The starting design is a 73-residue helical minibinder against the excreted virulence factor EspC (Type VII ESX diderm) from Kitasatospora. All structures and binding effects described here are inferred by computation, not observed.

Target sequence: MQDGYRVHPEALDRYAAQLEQASERVLQIMSSLGSIEIPSNAFGLLPDAHGLYTSYQEHHDADLQNCSDLSQLLMDTAEGLSGTAEGYRNIDFDVVRTMEVIPA

Starting design: SPSFFEVARDLLRGRTPSDETLRSALERARRRAERAGDTDLVDLTDDALEQVDRGRPHEPFPAGVILMVAAVQ

Predicted complex (target, then binder):
């Protein structure tokens, strides 16, 4: 069994901040994407052009949803490192692993 | 092979990938952390890999967190 070691608390703080910053960048991308408005006739007035517009709108909406989901996942993970996972910071990997290495 | 993000998302939502999938993702994350010189993340991935080798030690949540951190680096 490996000797215990400690994860440095400042590293956990750094990772949480990185995840929060990534979430903010995703939100900025989502805001920029959501500000794009394409008129329904931007691809022309023929029936095939309308199908292209519909396809574009569906892809655009899916991208917005994907950004929202990713931003939420990044923020939830950051909170798990910082707040809700205070047990993660307060878990002394050396102590917890030593105490949990119990002969089966 | 699934991306770090996909594996992390599944773990954080309570879906456990196969041991092979999890090991592969952690090994890729370890190599990325090594190239970046992030010794803390290398240590975290090594610990998670050891837990996989031990067959579900205790906290699959740390693996999902580790992989998400690797995904944003």
């Amino acid at each position: 069994m490996q000797d215990g070691y400690r994860v440095h608390p400042e590293a956990l703080d750094r990772y949480a901040a990185q995840l929060e910053q990534a979430s903010e960048r995703v939100l900025q991308i989502m805001s920029s994407l959501g500000s794009i408005e394409i008129p329904s006739n931007a691809f022309g007035l023929l029936p095939d052009a309308h199908g292209l517009y519909t396809s574009y709108q569906e892809h655009h909406d899916a991208d917005l949803q994907n950004c929202s989901d990713l931003s939420q996942l990044l923020m939830d993970t950051a909170e798990g490192l910082s707040g809700t996972a205070e047990g993660y910071r307060n878990i002394d990997f050396d102590v917890v692993r030593t105490m949990e290495v119990i002969p089966a | 092979s699934p991306s770090f993000f996909e594996v992390a998302r599944d773990l954080l939502r309570g879906r456990t990938p196969s041991d092979e999938t999890l090991r592969s993702a952690l090994e890729r994350a370890r190599r990325r952390a090594e190239r970046a010189g992030d010794t803390d993340l290398v240590d975290l991935t090594d610990d998670a890999l050891e837990q996989v080798d031990r067959g579900r030690p205790h906290e699959p949540f740390p693996a999902g967190v580790i992989l998400m951190v690797a995904a944003v680096q």

The binder's helix 4 lays V65, M68, V69 and V72 across a largely hydrophobic target surface that includes Y15, L19, A22, L73, L74, T77 and L81. From helix 1, F5 and R9 lean on the same face near target L73. Binder D38 and D40 form salt bridges with target R14, while L44 and D47 in helix 3 follow the target's N-terminal loop at V7 and Y5.

## Round 1

With R54→H + M68→N, predicted affinity falls steeply, and the binder cannot be placed reliably. R54 has no stable target contact, whereas M68 in helix 4 rests against target L73, L74 and T77. A short polar amide probably suits that greasy patch poorly, though the edits are not separated.

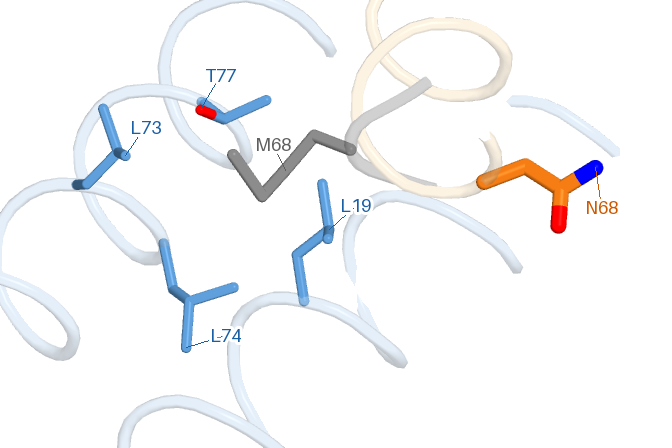
M68→N, overlaid on the earlier pose near target L19, L73, L74 and T77, with the old side chain gray, the new one orange and target residues blue. Only one of the repeated predictions is pictured each time, with dashes for its possible hydrogen bonds; the description keeps to bonds found in a majority of the models.

## Round 2

Predicted affinity is lower for L44→R + E50→D, both in helix 3, and the binding mode is uncertain. L44 touches target V7, while E50 has no lasting partner. Putting a charge into a nonpolar contact is the likelier cost.

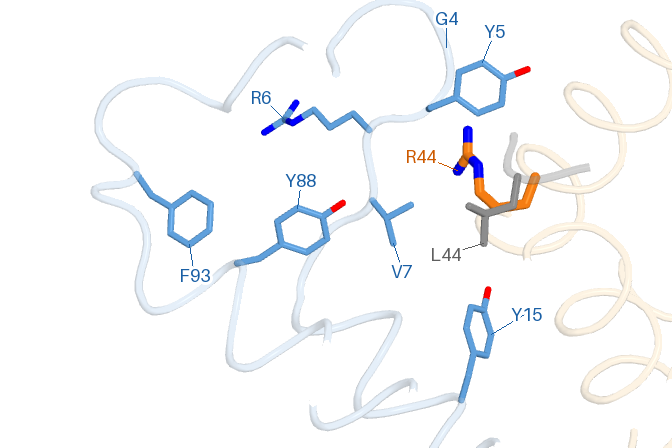
L44→R near target Y5, R6, V7 and Y15.

## Round 3

P62→F raises predicted affinity and is carried forward. The proline in helix 4 makes no steady contact, but phenylalanine reaches target Y5 and Y88, plausibly filling space between aromatic rings. The pose shifts: binder D47 gains a hydrogen bond to the backbone of target R6, while D38 loses its salt bridge to target R14.

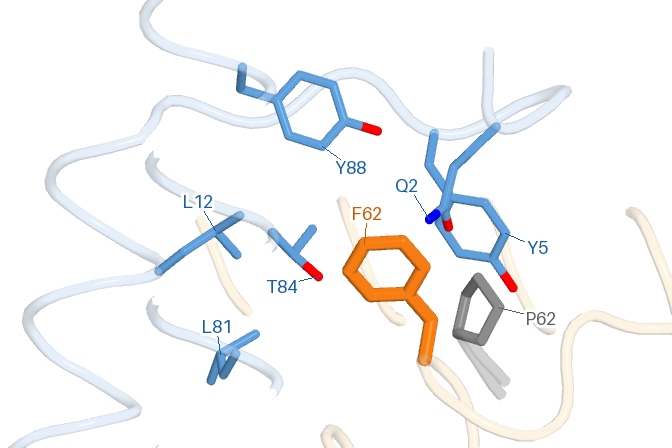
P62→F among target Y5, L12, L81 and Y88.

## Round 4

D38→I + Q73→R sends predicted affinity far below the running best, with no dependable pose. Both sit in loops: D38 hydrogen-bonds to target Y15, and Q73 only grazes target Y15 and Q18. Isoleucine's side chain cannot make that bond, which may explain part of the drop.

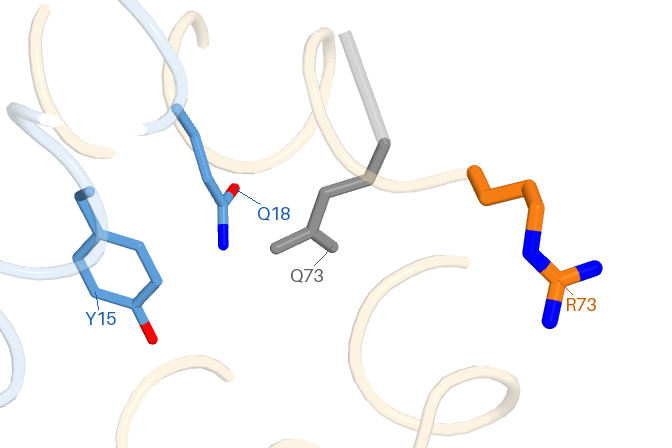
Q73→R, overlaid on the earlier pose beside target Y15 and Q18.

## Round 5

Predicted affinity falls sharply with D40→E + F61→M. In helix 3, glutamate keeps the salt bridge to target R14 but loses contact with target A11. In helix 4, methionine fails to hold the phenylalanine's place against target G80 and L81. The pose moves and binder D47 loses its backbone hydrogen bond; either edit could be responsible.

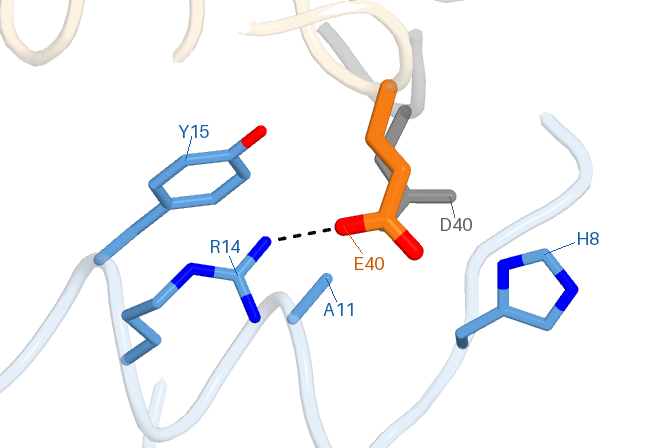
D40→E near target A11, R14 and Y15.

## Round 6

For F62→A, predicted affinity is much lower and no reliable placement emerges. A methyl group is presumably too small to span target Y5 and Y88. As in round 3, the ring appears to be what matters.

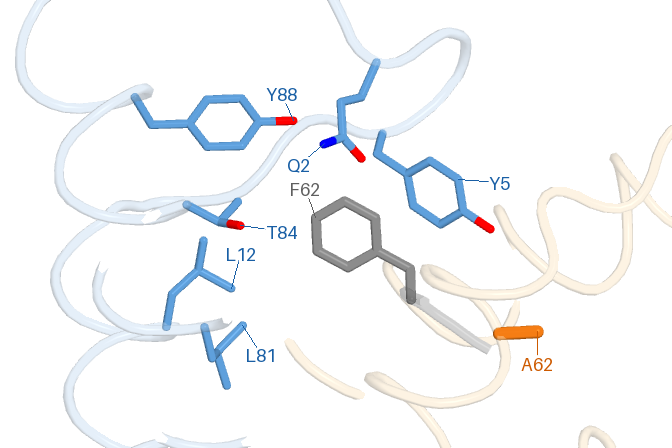
F62→A, overlaid on the earlier pose near target Y5, L12 and Y88.

## Round 7

F5→Y + D40→N leaves predicted affinity about the same, so the running best stands. Tyrosine in helix 1 loses touch with target L70, and asparagine retains target A11 but gives up the R14 salt bridge. New contacts, from binder L12 to target L73 and binder M68 to target L19, may compensate.

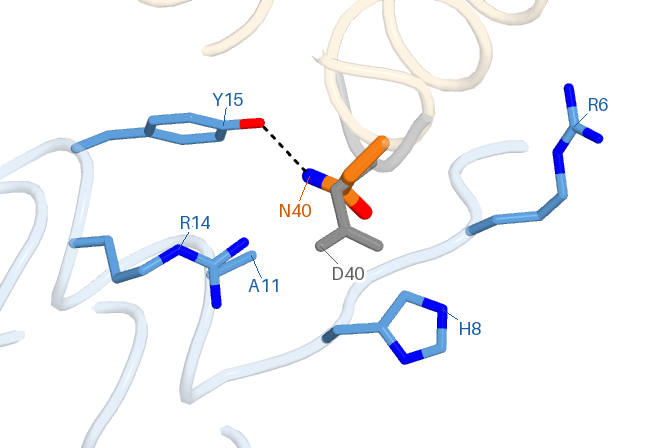
D40→N beside target A11, R14 and Y15.

## Round 8

After F61→T + V69→A, predicted affinity falls a long way and the pose is unresolved. Both edits shrink side chains in helix 4, where F61 covers target G80 and L81, and V69 meets target Y15 and L19. Lost hydrophobic packing is the probable cause.

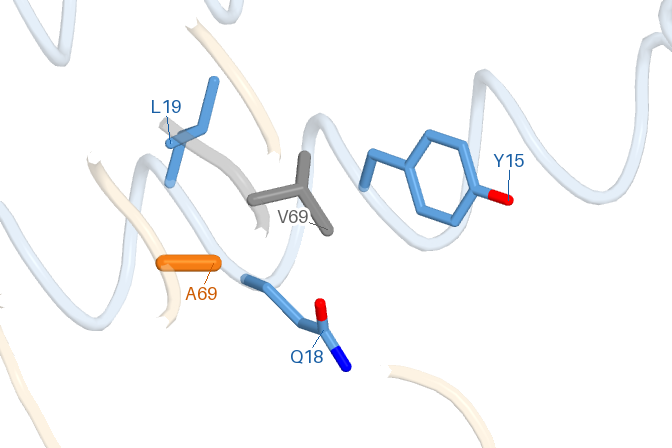
V69→A near target Y15, Q18 and L19.

## Round 9

Predicted affinity holds roughly level with E59→V + V69→W, and neither edit is kept. Loop position 59 retains only a faint contact with target Y5. Tryptophan trades valine's packing against target Y15 and L19 for a hydrogen bond to Q18, and binder D38 regains its salt bridge. Gains and losses seem to cancel.

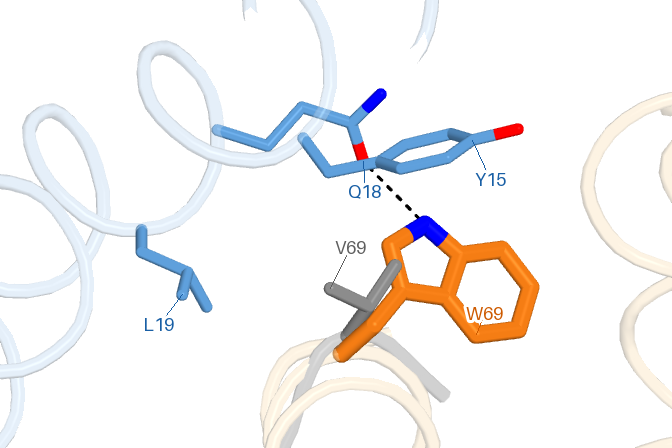
V69→W beside target Y15, Q18 and L19.

## Round 10

With F5→I + M68→L, predicted affinity rises, and the pair joins the running best. Isoleucine preserves the contact with target L70. Leucine keeps target L73 and L74 and adds T77, while binder L12 also settles against L73. Branched aliphatic side chains may fit this leucine-rich face more snugly, but neither edit can be credited alone.

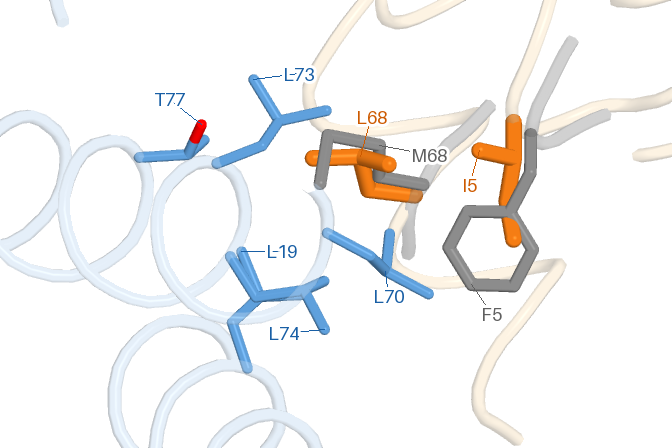
F5→I + M68→L against target L70, L73, L74 and T77.

## Round 11

E59→P makes predicted affinity far lower, with no trustworthy pose. The glutamate merely brushes target Y5, so contacts do not explain the loss. Proline may instead constrain the loop leading into helix 4.

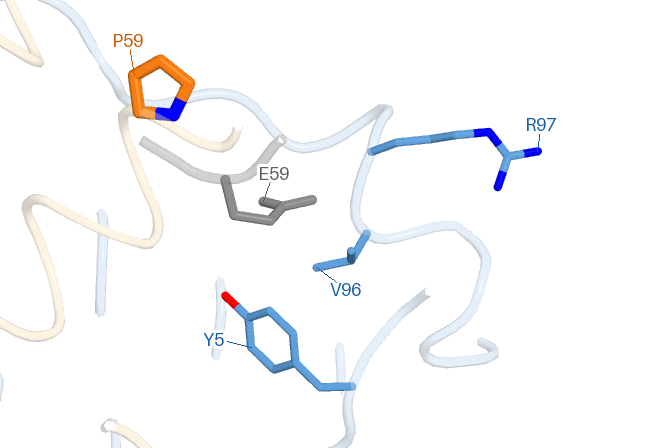
E59→P, overlaid on the earlier pose near target Y5, V96 and R97.

## Round 12

Predicted affinity is higher with A48→S + E50→R, giving a new running best. Neither original helix 3 residue holds a steady contact. Serine now lies against target Y5, which may help. Arginine brings a positive charge close to target R6, normally a penalty, so the contacts explain the gain only partly.

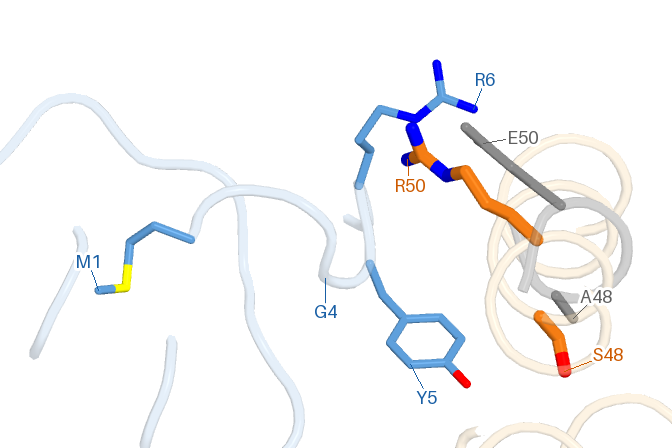
A48→S + E50→R beside target Y5 and R6.

## Round 13

L44→F + E59→P brings a large fall in predicted affinity. Position 44 moves from target Y5 and V7 to target L12 and Y15, and position 59 loses its light contacts. Binder D47 loses its hydrogen bond and salt bridge to target R6. Given round 11, proline is the stronger suspect.

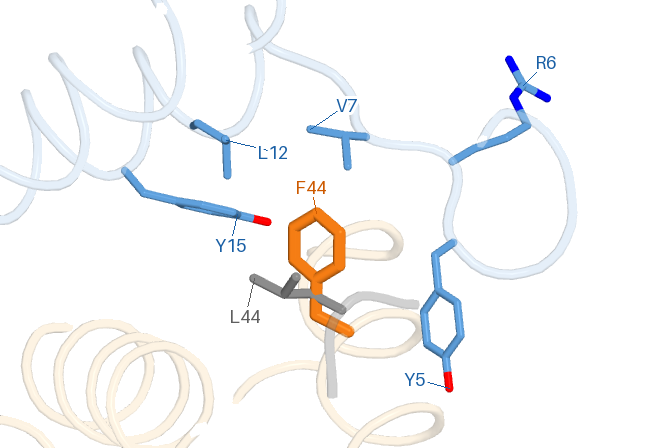
L44→F among target Y5, V7, L12 and Y15.

## Round 14

H58→V has little effect on predicted affinity and is not retained. This loop position goes from no stable contact to skimming target Y5. Binder S48 gains a hydrogen bond to that tyrosine, without evident benefit.

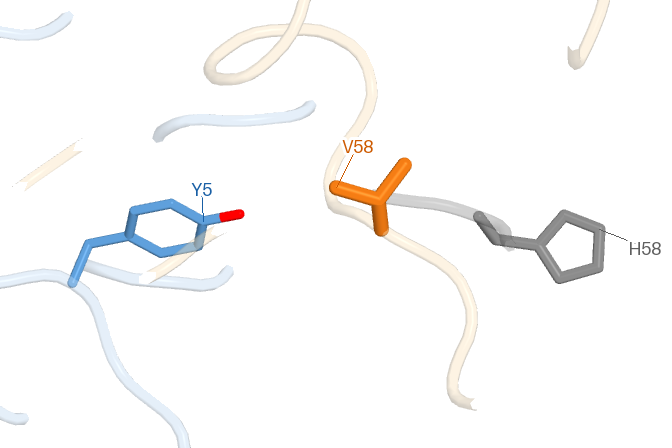
H58→V near target Y5, with the old binder overlaid on the new pose.

## Round 15

Predicted affinity is essentially unchanged by R13→Q, and the running best stays. The helix 1 arginine has only glancing contacts with target D69 and L73, and glutamine has no steady ones, suggesting a peripheral position.

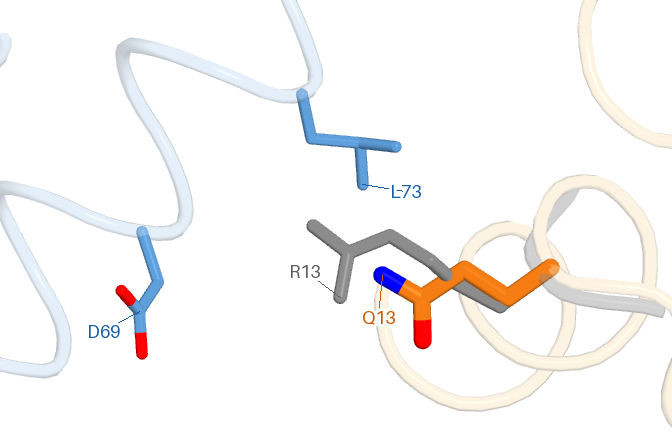
R13→Q near target D69 and L73.

## Round 16

With T39→D + L44→F, predicted affinity stays about level, and neither is adopted. Position 39 in helix 3 has no lasting target contact before or after. Phenylalanine keeps target Y5 and V7 and adds target L12. Its tolerance here further implicates proline in round 13.

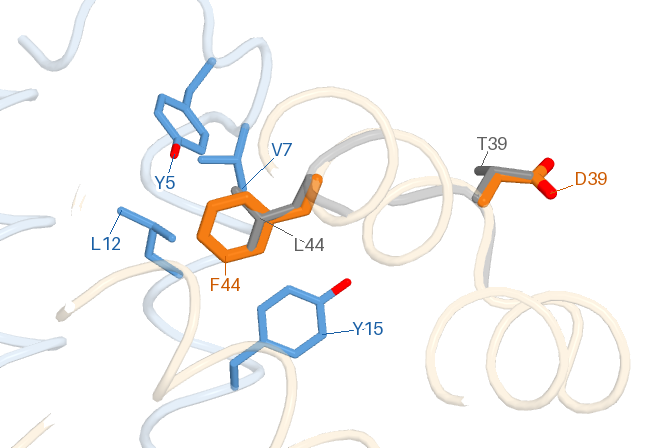
T39→D + L44→F, with target Y5, V7, L12 and Y15.

## Round 17

Predicted affinity is much lower for S48→M + L68→M. Both methionines keep their predecessors' partners: target Y5 for position 48, and target L73, L74 and T77 for position 68. Elsewhere, binder F61 leaves target G80 and L81, and binder L12 leaves T77, suggesting disturbed seating.

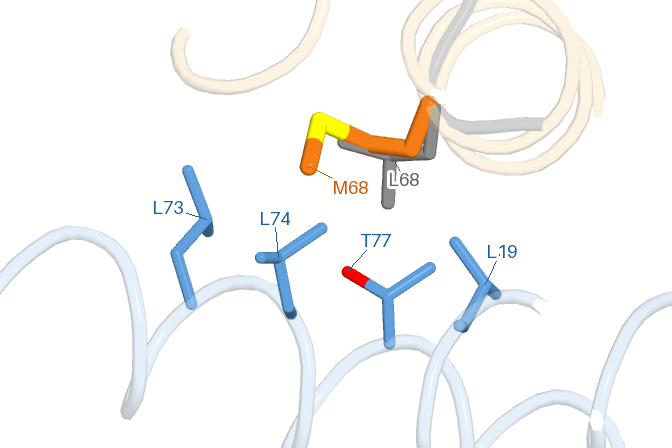
L68→M near target L73, L74 and T77, with the old binder overlaid on the new pose.

## Round 18

For S48→M alone, predicted affinity again falls steeply, so this edit could account for round 17. Methionine still touches target Y5, but binder F61 loses target L81. The longer side chain may crowd a space that accommodates alanine or serine.

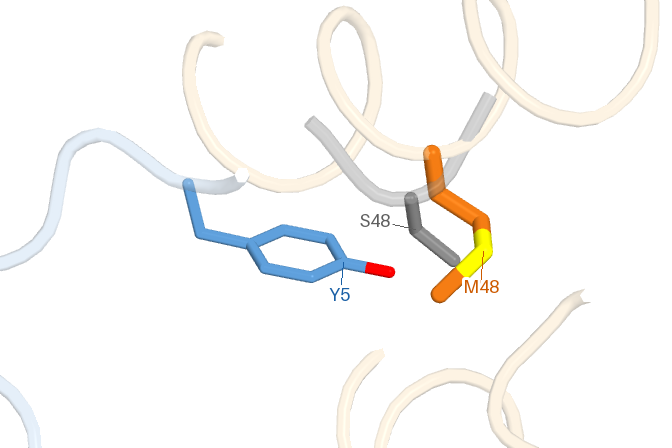
S48→M beside target Y5.

## The final design

The best design overall comes from round 12 and carries F5→I + A48→S + E50→R + P62→F + M68→L. Its predicted affinity is far higher than the starting design's, and its interface is modelled with confidence.

Final sequence: SPSFIEVARDLLRGRTPSDETLRSALERARRRAERAGDTDLVDLTDDSLRQVDRGRPHEPFFAGVILLVAAVQ

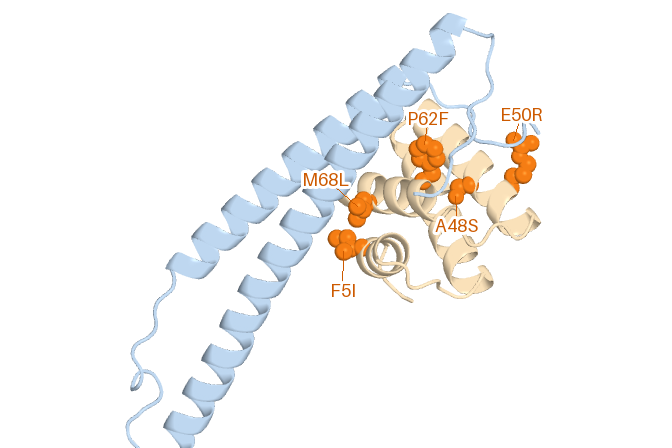
The final complex, with the target pale blue, the binder pale orange and side chains that differ from the start as orange spheres.

The predictions favor a hydrophobic helix 4. Binder F62, the only gain isolated to a single edit, supplies a large ring against target Y5, L12 and Y88. F61 covers target G80 and L81, V69 meets target Y15 and L19, and L68 joins binder I5 and L12 on the target's L70–T77 stretch.

Along the target's N-terminal loop, they favor a hydrophobic residue at binder position 44 and a small one at 48. Polar contacts border this packing: binder D47 pairs with target R6, R54 and R56 with target D3, and D38 with target Y15. Binder D40 pairs with target R14, though that salt bridge appears dispensable.

The clearest predicted liabilities are alanine at binder position 62, proline at 59 and methionine at 48. On the weaker evidence of paired edits, the predictions also argue against asparagine at 68, arginine at 44, isoleucine at 38, replacing F61 and shrinking V69.